# Reshaping a minibinder against LolD

We begin with a 77-residue minibinder that lays two helices against its target, the lipoprotein-releasing system ATP-binding protein LolD from Intrasporangiaceae. Every structure and outcome we discuss comes from computer prediction, and none has been measured in the laboratory.

Target sequence: MDLRLEHVTKSFGAQGSAVEALRGVSLDVSSAALVALMGASGSGKSTLLHLVGGLDSPTSGSIWVGEVDVAGLRGRRLVQHRRRVGFVFQAFNLIPGLTAEENVGVPLIPYTSASTAKARSRELLAEVGLSERLDALPGQLSGGQQQRVAIARALVADPALILADEPTGNLDSENADTVMEVIATVAAARGATVLLATHDPEVAGRCGRVVTMRDGRIVGDRSTDDVGA

Starting binder: EDWDDDDDDDDDDDDDDEEDNKYKKEILKRFSKAINELYSRIKKSGSKKSEKKKKEFKYLMLLKNNQSFFLKKLEKS

The binder's first helix runs along the target's Pro96, Leu98, Glu102, Ile109 and Ala114. Its second helix crosses the target's His50, Phe87, Phe89 and Asn93, then reaches Val106 and Pro110. Each round alters the best design so far, which we call the parent, and is judged against it. Changes always refer to the binder. Watch position 55, because both chains have a residue of interest there.

## Round 1: A34G/K55L

Ala34, in the first helix, only grazes the target's Ile95, Pro96 and Gly97. Lys55, in the second, rests against the target's His50 and forms a salt bridge with Asp56. They become glycine and leucine.

The result is a better predicted binder, and it becomes the parent. Leu55 keeps the His50 contact without the salt bridge, while the binder's Leu28 and Glu37 gain contacts with the target's Ile109 and Pro96. Leucine may suit the histidine ring, or glycine may let the helix settle differently; we cannot separate the two.

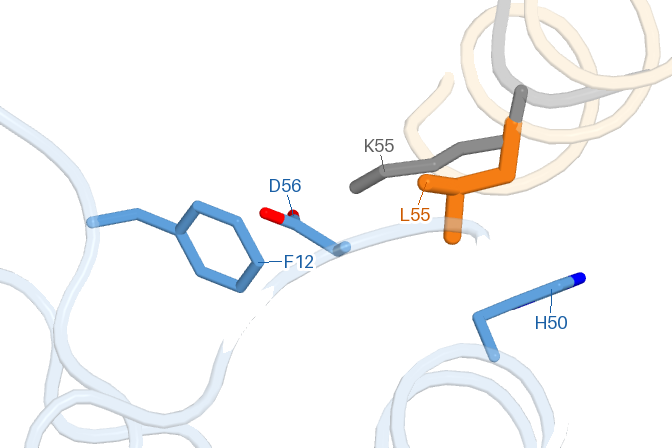
K55L beside the target's Phe12, His50 and Asp56, with the old side chain gray, the new one orange and target residues blue. Throughout, dashed lines are the polar contacts of just the one model drawn; some don't hold up in repeat predictions, and the text doesn't count them.

## Round 2: K52S

The binder's Lys52 makes a hydrogen bond to the target's Gln90 and a salt bridge with Asp165. We replace it with serine.

Predicted affinity increases, and Ser52 is carried forward. Its hydroxyl hydrogen bonds to Asp165, and the binder's Leu55 now reaches the target's Leu55 and Phe89. A short polar side chain probably satisfies the aspartate while leaving the nearby leucine room to pack.

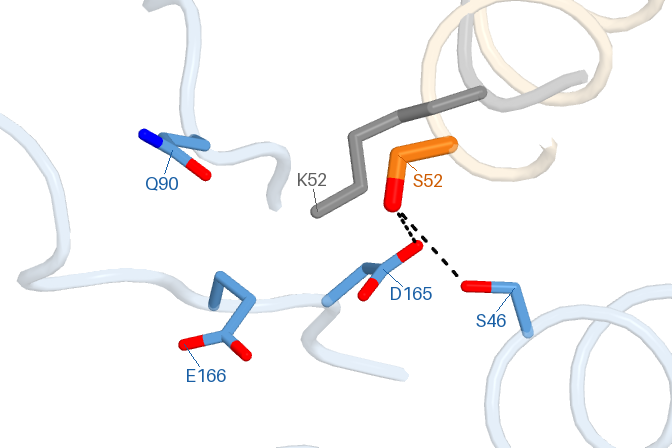
K52S with the target's Ser46, Gln90, Asp165 and Glu166.

## Round 3: L38N

Leu38, in the first helix, leans on Asn93 in a target loop. It becomes asparagine, similar in size but polar.

Predicted binding is weaker, so the parent stays. Asn38 gives up the packing on Asn93 for a hydrogen bond to the backbone of the target's Leu94. That bond may not repay the cost of taking an amide out of water, and asparagine is also less comfortable in a helix.

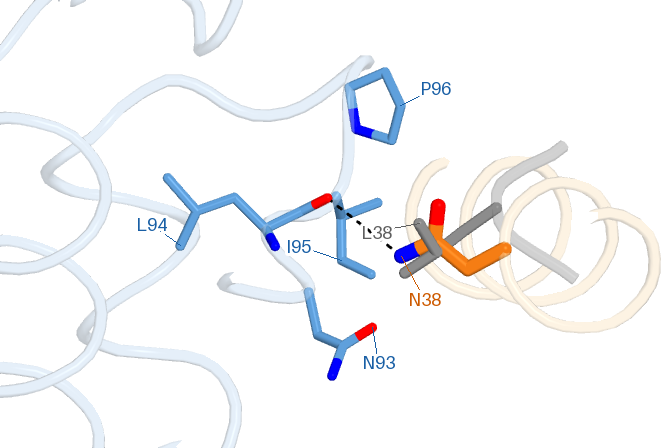
L38N next to the target's Asn93, Leu94, Ile95 and Pro96.

## Round 4: L38Q/L55M

Now Leu38, with its Asn93 contact, becomes glutamine. The binder's Leu55, which sits among the target's His50, Leu55, Phe89 and Asp165, becomes methionine.

This is a poorer predicted binder, and neither change is kept. Gln38 only skims Asn93 and Leu94, and Met55 loses Phe89 and Asp165. Packing thins at both sites, so either could be responsible.

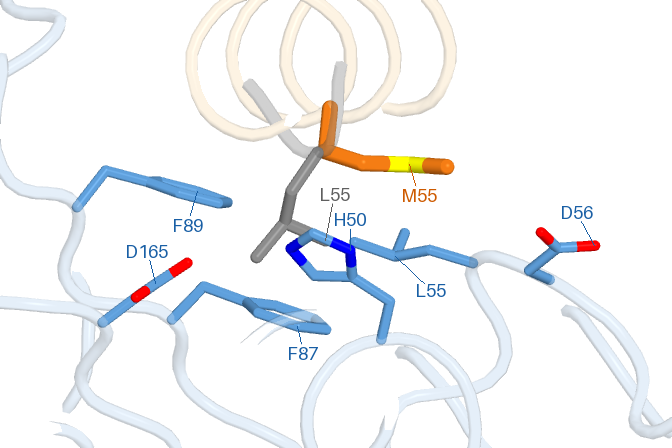
L55M among the target's His50, Leu55, Asp56, Phe87, Phe89 and Asp165.

## Round 5: F31H/Q67A

Phe31 lies on a hydrophobic patch formed by the target's Ile95, Leu98 and Val106. Gln67 hydrogen bonds to the backbone of Val106 and touches Pro110. They become histidine and alanine.

Predicted affinity is essentially unchanged, and we keep the parent. His31 covers the same patch, whereas Ala67 has no lasting contact. Perhaps another flat ring is enough at 31 and the glutamine contributes little, although opposing effects could be cancelling.

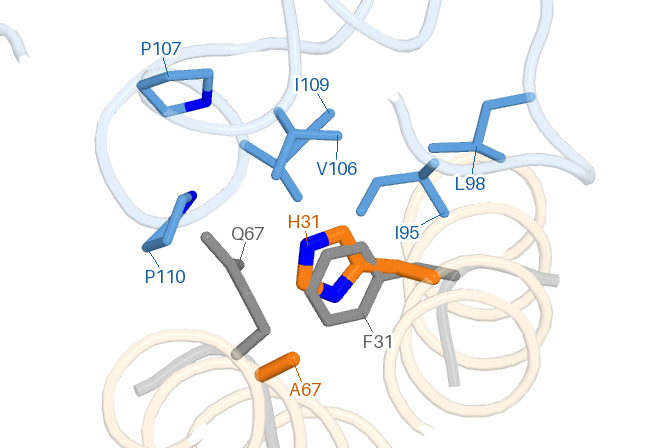
F31H and Q67A with the target's Ile95, Leu98, Val106, Pro107, Ile109 and Pro110.

## Round 6: D20T/L55F

Asp20 touches the target's Ser113 and Ala114 and hydrogen bonds to the Ala114 backbone. It becomes threonine, while the binder's Leu55, in its site by His50 and Phe89, becomes phenylalanine.

Predicted binding stays about level, and the parent stands. Thr20 keeps the packing but not the hydrogen bond. Phe55 trades the Phe89 side of the site for the target's Thr47 and Asp56, still touching His50. There seems to be room for a ring, with no net benefit in this pairing.

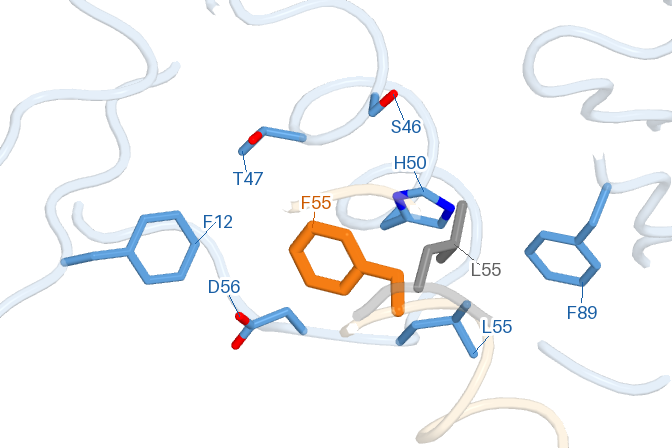
L55F with the target's Phe12, Ser46, Thr47, His50, Leu55, Asp56 and Phe89.

## Round 7: Y23H

The binder's Tyr23 rests on the target's Ala114 and Lys118. Histidine takes its place.

We see no real change in predicted affinity and keep tyrosine. His23 just brushes Ala114, and the binder's Asn66 loses its hydrogen bond to the target's Tyr111. The tyrosine's contacts are probably a minor part of the interface.

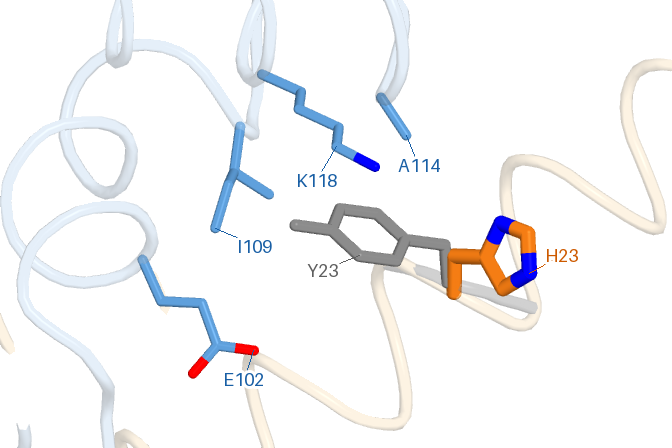
Y23H near the target's Glu102, Ile109, Ala114 and Lys118.

## Round 8: R30F/L62M

Arg30 hydrogen bonds to the backbone of the target's Gly97, lies against Leu98 and forms a salt bridge with Glu102. Leu62 touches the target's Arg82. They become phenylalanine and methionine.

Predicted affinity decreases, and the pair is dropped. Phe30 packs against Gly97 and Leu98 but can make neither polar bond. Met62 keeps Arg82 and adds the target's Leu55. Losing the arginine's bonds is the likelier explanation, though neither change is tested alone.

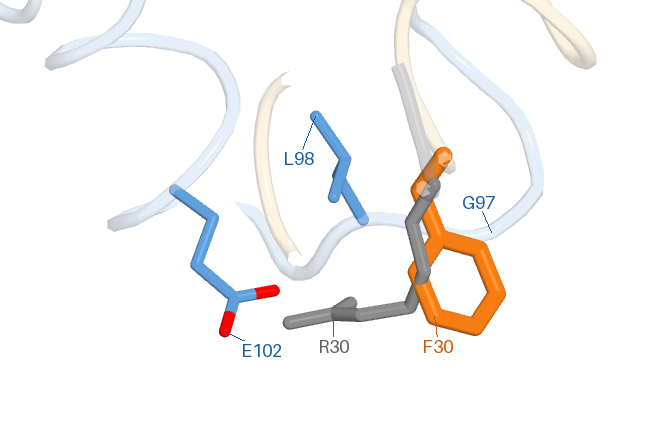
R30F beside the target's Gly97, Leu98 and Glu102.

## Round 9: Y59L/L60Y

Tyr59 lies against the target's strand residues Phe87 and Phe89, and Leu60 touches Asn93. These two binder neighbours exchange side chains.

The swap gives a poorer predicted binder and is set aside. Leu59 keeps only Phe89, Tyr60 finds no stable partner, and the binder's Ser52 loses its bond to Asp165. The ring appears better placed at 59, facing the phenylalanines, but the change at 60 may matter too.

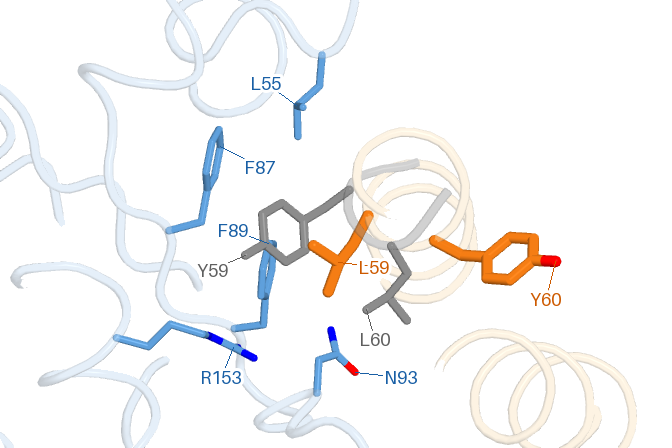
Y59L and L60Y with the target's Leu55, Phe87, Phe89, Asn93 and Arg153.

## Round 10: K24E/L55F

Lys24 hydrogen bonds to the backbone of the target's Ile109 and Thr112 and packs against Ile109 and Ser113. It becomes glutamate, and the binder's Leu55, beside His50 and Phe89, again becomes phenylalanine.

Predicted binding is much weaker, and the parent remains. Glu24 hardly meets the target, and the binder's Asp20 loses its bond to Ala114. Phe55 packs broadly, this time reaching the target's Leu49 and Phe87. Since phenylalanine was tolerated in round 6, suspicion falls on K24E: lysine can donate hydrogen bonds to backbone carbonyls, and a carboxylate cannot.

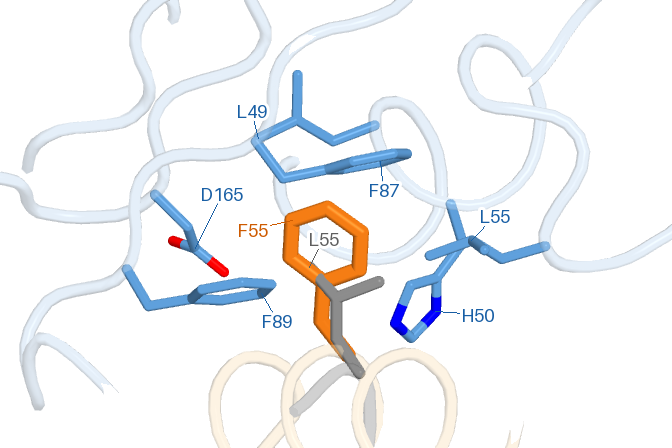
L55F among the target's Leu49, His50, Leu55, Phe87, Phe89 and Asp165.

## Round 11: F70I

Phe70, far along the second helix, covers the target's Ile109 and Pro110. It becomes isoleucine.

Predicted affinity falls, so phenylalanine stays. Ile70 touches Pro110 alone. Both side chains are hydrophobic, which suggests that the reach and breadth of the ring are what count here.

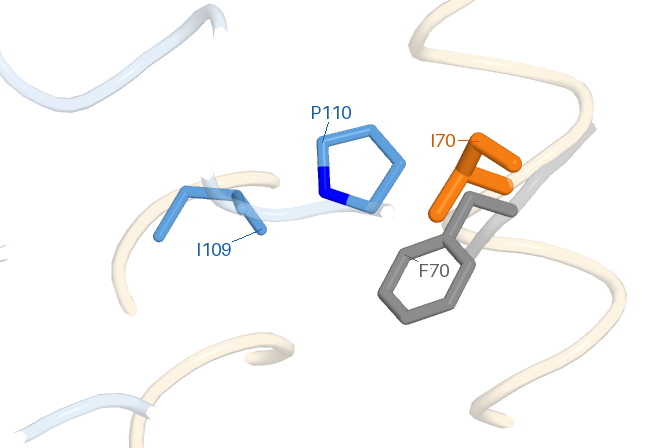
F70I against the target's Ile109 and Pro110.

## Round 12: E56L/K58D

The binder's Glu56 lies on the target's Phe89 and hydrogen bonds to Asn93. Lys58 touches the target's Leu55 and bonds to its backbone. They become leucine and aspartate.

Predicted binding is stronger, and this design becomes the parent. Leu56 packs against Phe89 and Asn93, Asp58 hydrogen bonds to His50, and the binder's Lys54 also comes to rest on that histidine. Leucine plausibly suits an aromatic neighbour better than a charge does, while aspartate gives His50 a polar partner. The credit belongs to the pair.

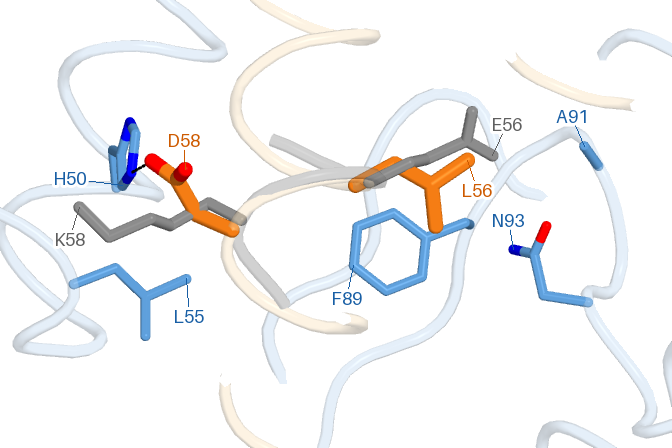
E56L and K58D with the target's His50, Leu55, Phe89, Ala91 and Asn93.

## Round 13: L38Q/K54R

Leu38, still against the target's Asn93, becomes glutamine. Lys54, which touches the target's His50, becomes arginine.

We get a poorer predicted binder and keep the parent. Gln38 hydrogen bonds to the backbone of the target's Phe92 and Leu94, and Arg54 adds a contact with Phe12. These gains do not explain the decline. Still, every design with an amide at 38 has fared worse, hinting at a preference for leucine.

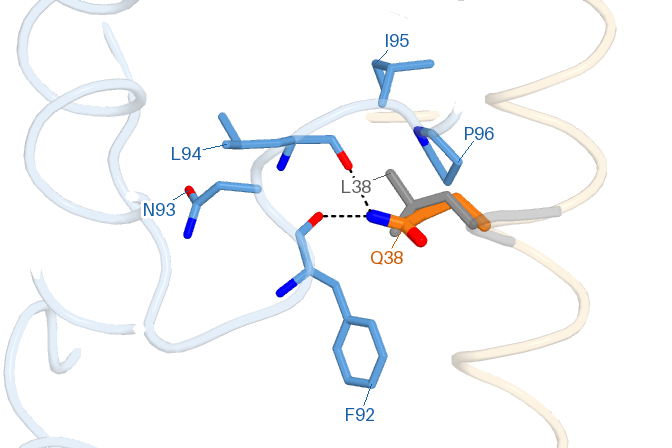
L38Q beside the target's Phe92, Asn93, Leu94, Ile95 and Pro96.

## Round 14: L63N

The binder's Leu63 makes only glancing contact with the target's Val106. It becomes asparagine.

Predicted affinity decreases sharply, and the change is rejected. The binder shifts on the target, leaving Asn63 loosely beside Pro110 and Tyr111. Its Leu28 loses Ile109, and its Ser52 loses a hydrogen bond to the target's Ser46. Leucine's slight contact cannot account for this; it may instead help hold the binder's helices in position.

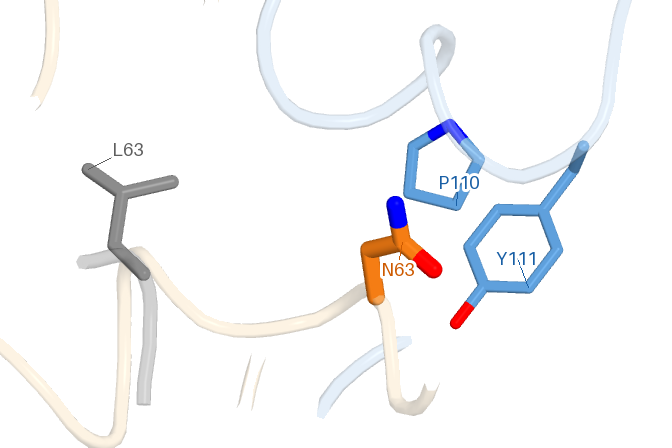
L63N near the target's Pro110 and Tyr111, with the old binder laid onto the new pose.

## Round 15: S52K/D58E

Ser52 hydrogen bonds to the target's Ser46 and Asp165, and Asp58 to His50. Serine returns to lysine, and aspartate lengthens to glutamate.

This is a far poorer predicted binder, and the parent holds. The binder moves: Lys52 has no consistent contact, and Glu58 leaves His50 for the target's Phe89 and the Gln90 backbone. Longer side chains probably disrupt the close polar fit. Round 2 also favors serine at 52, but we cannot say how much of this loss comes from each change.

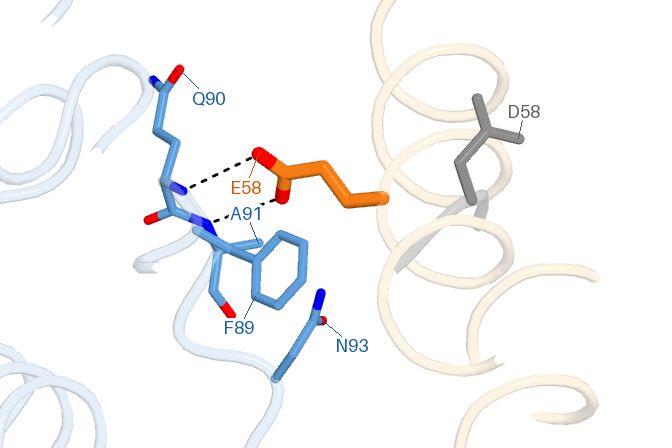
D58E with the target's Phe89, Gln90, Ala91 and Asn93, the old binder laid onto the new pose.

## What LolD wants from a binder

The best design comes from round 12 and carries A34G/K52S/K55L/E56L/K58D. It is a far better predicted binder than the start, and its interface is modelled with confidence.

Final binder: EDWDDDDDDDDDDDDDDEEDNKYKKEILKRFSKGINELYSRIKKSGSKKSESKKLLFDYLMLLKNNQSFFLKKLEKS

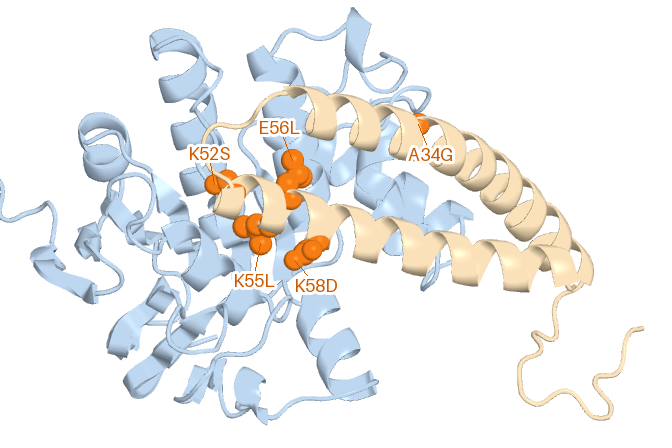
The final complex, with the target pale blue, the binder pale orange and side chains that differ from the start as orange spheres.

On the binder's second helix, the predictions favor hydrophobic packing around the target's Phe87 and Phe89, supplied by Leu55, Leu56 and Tyr59. Beside these they favor short polar side chains: Ser52 for the target's Ser46 and Asp165, and Asp58 for His50. Further along, they favor leucine at 63 and a broad ring at 70 over the target's Ile109 and Pro110.

On the first helix, they favor a positive hydrogen bond donor at 24 for the target's loop backbone, arginine at 30 for Glu102, and leucine at 38. Positions 20, 23, 31 and 67 look more forgiving. The predictions argue against an acid at 24, amides at 38 and 63, and longer side chains at 52 and 58. Much of this rests on paired changes, and the clearest single-change evidence is for Leu38, Ser52, Leu63 and Phe70.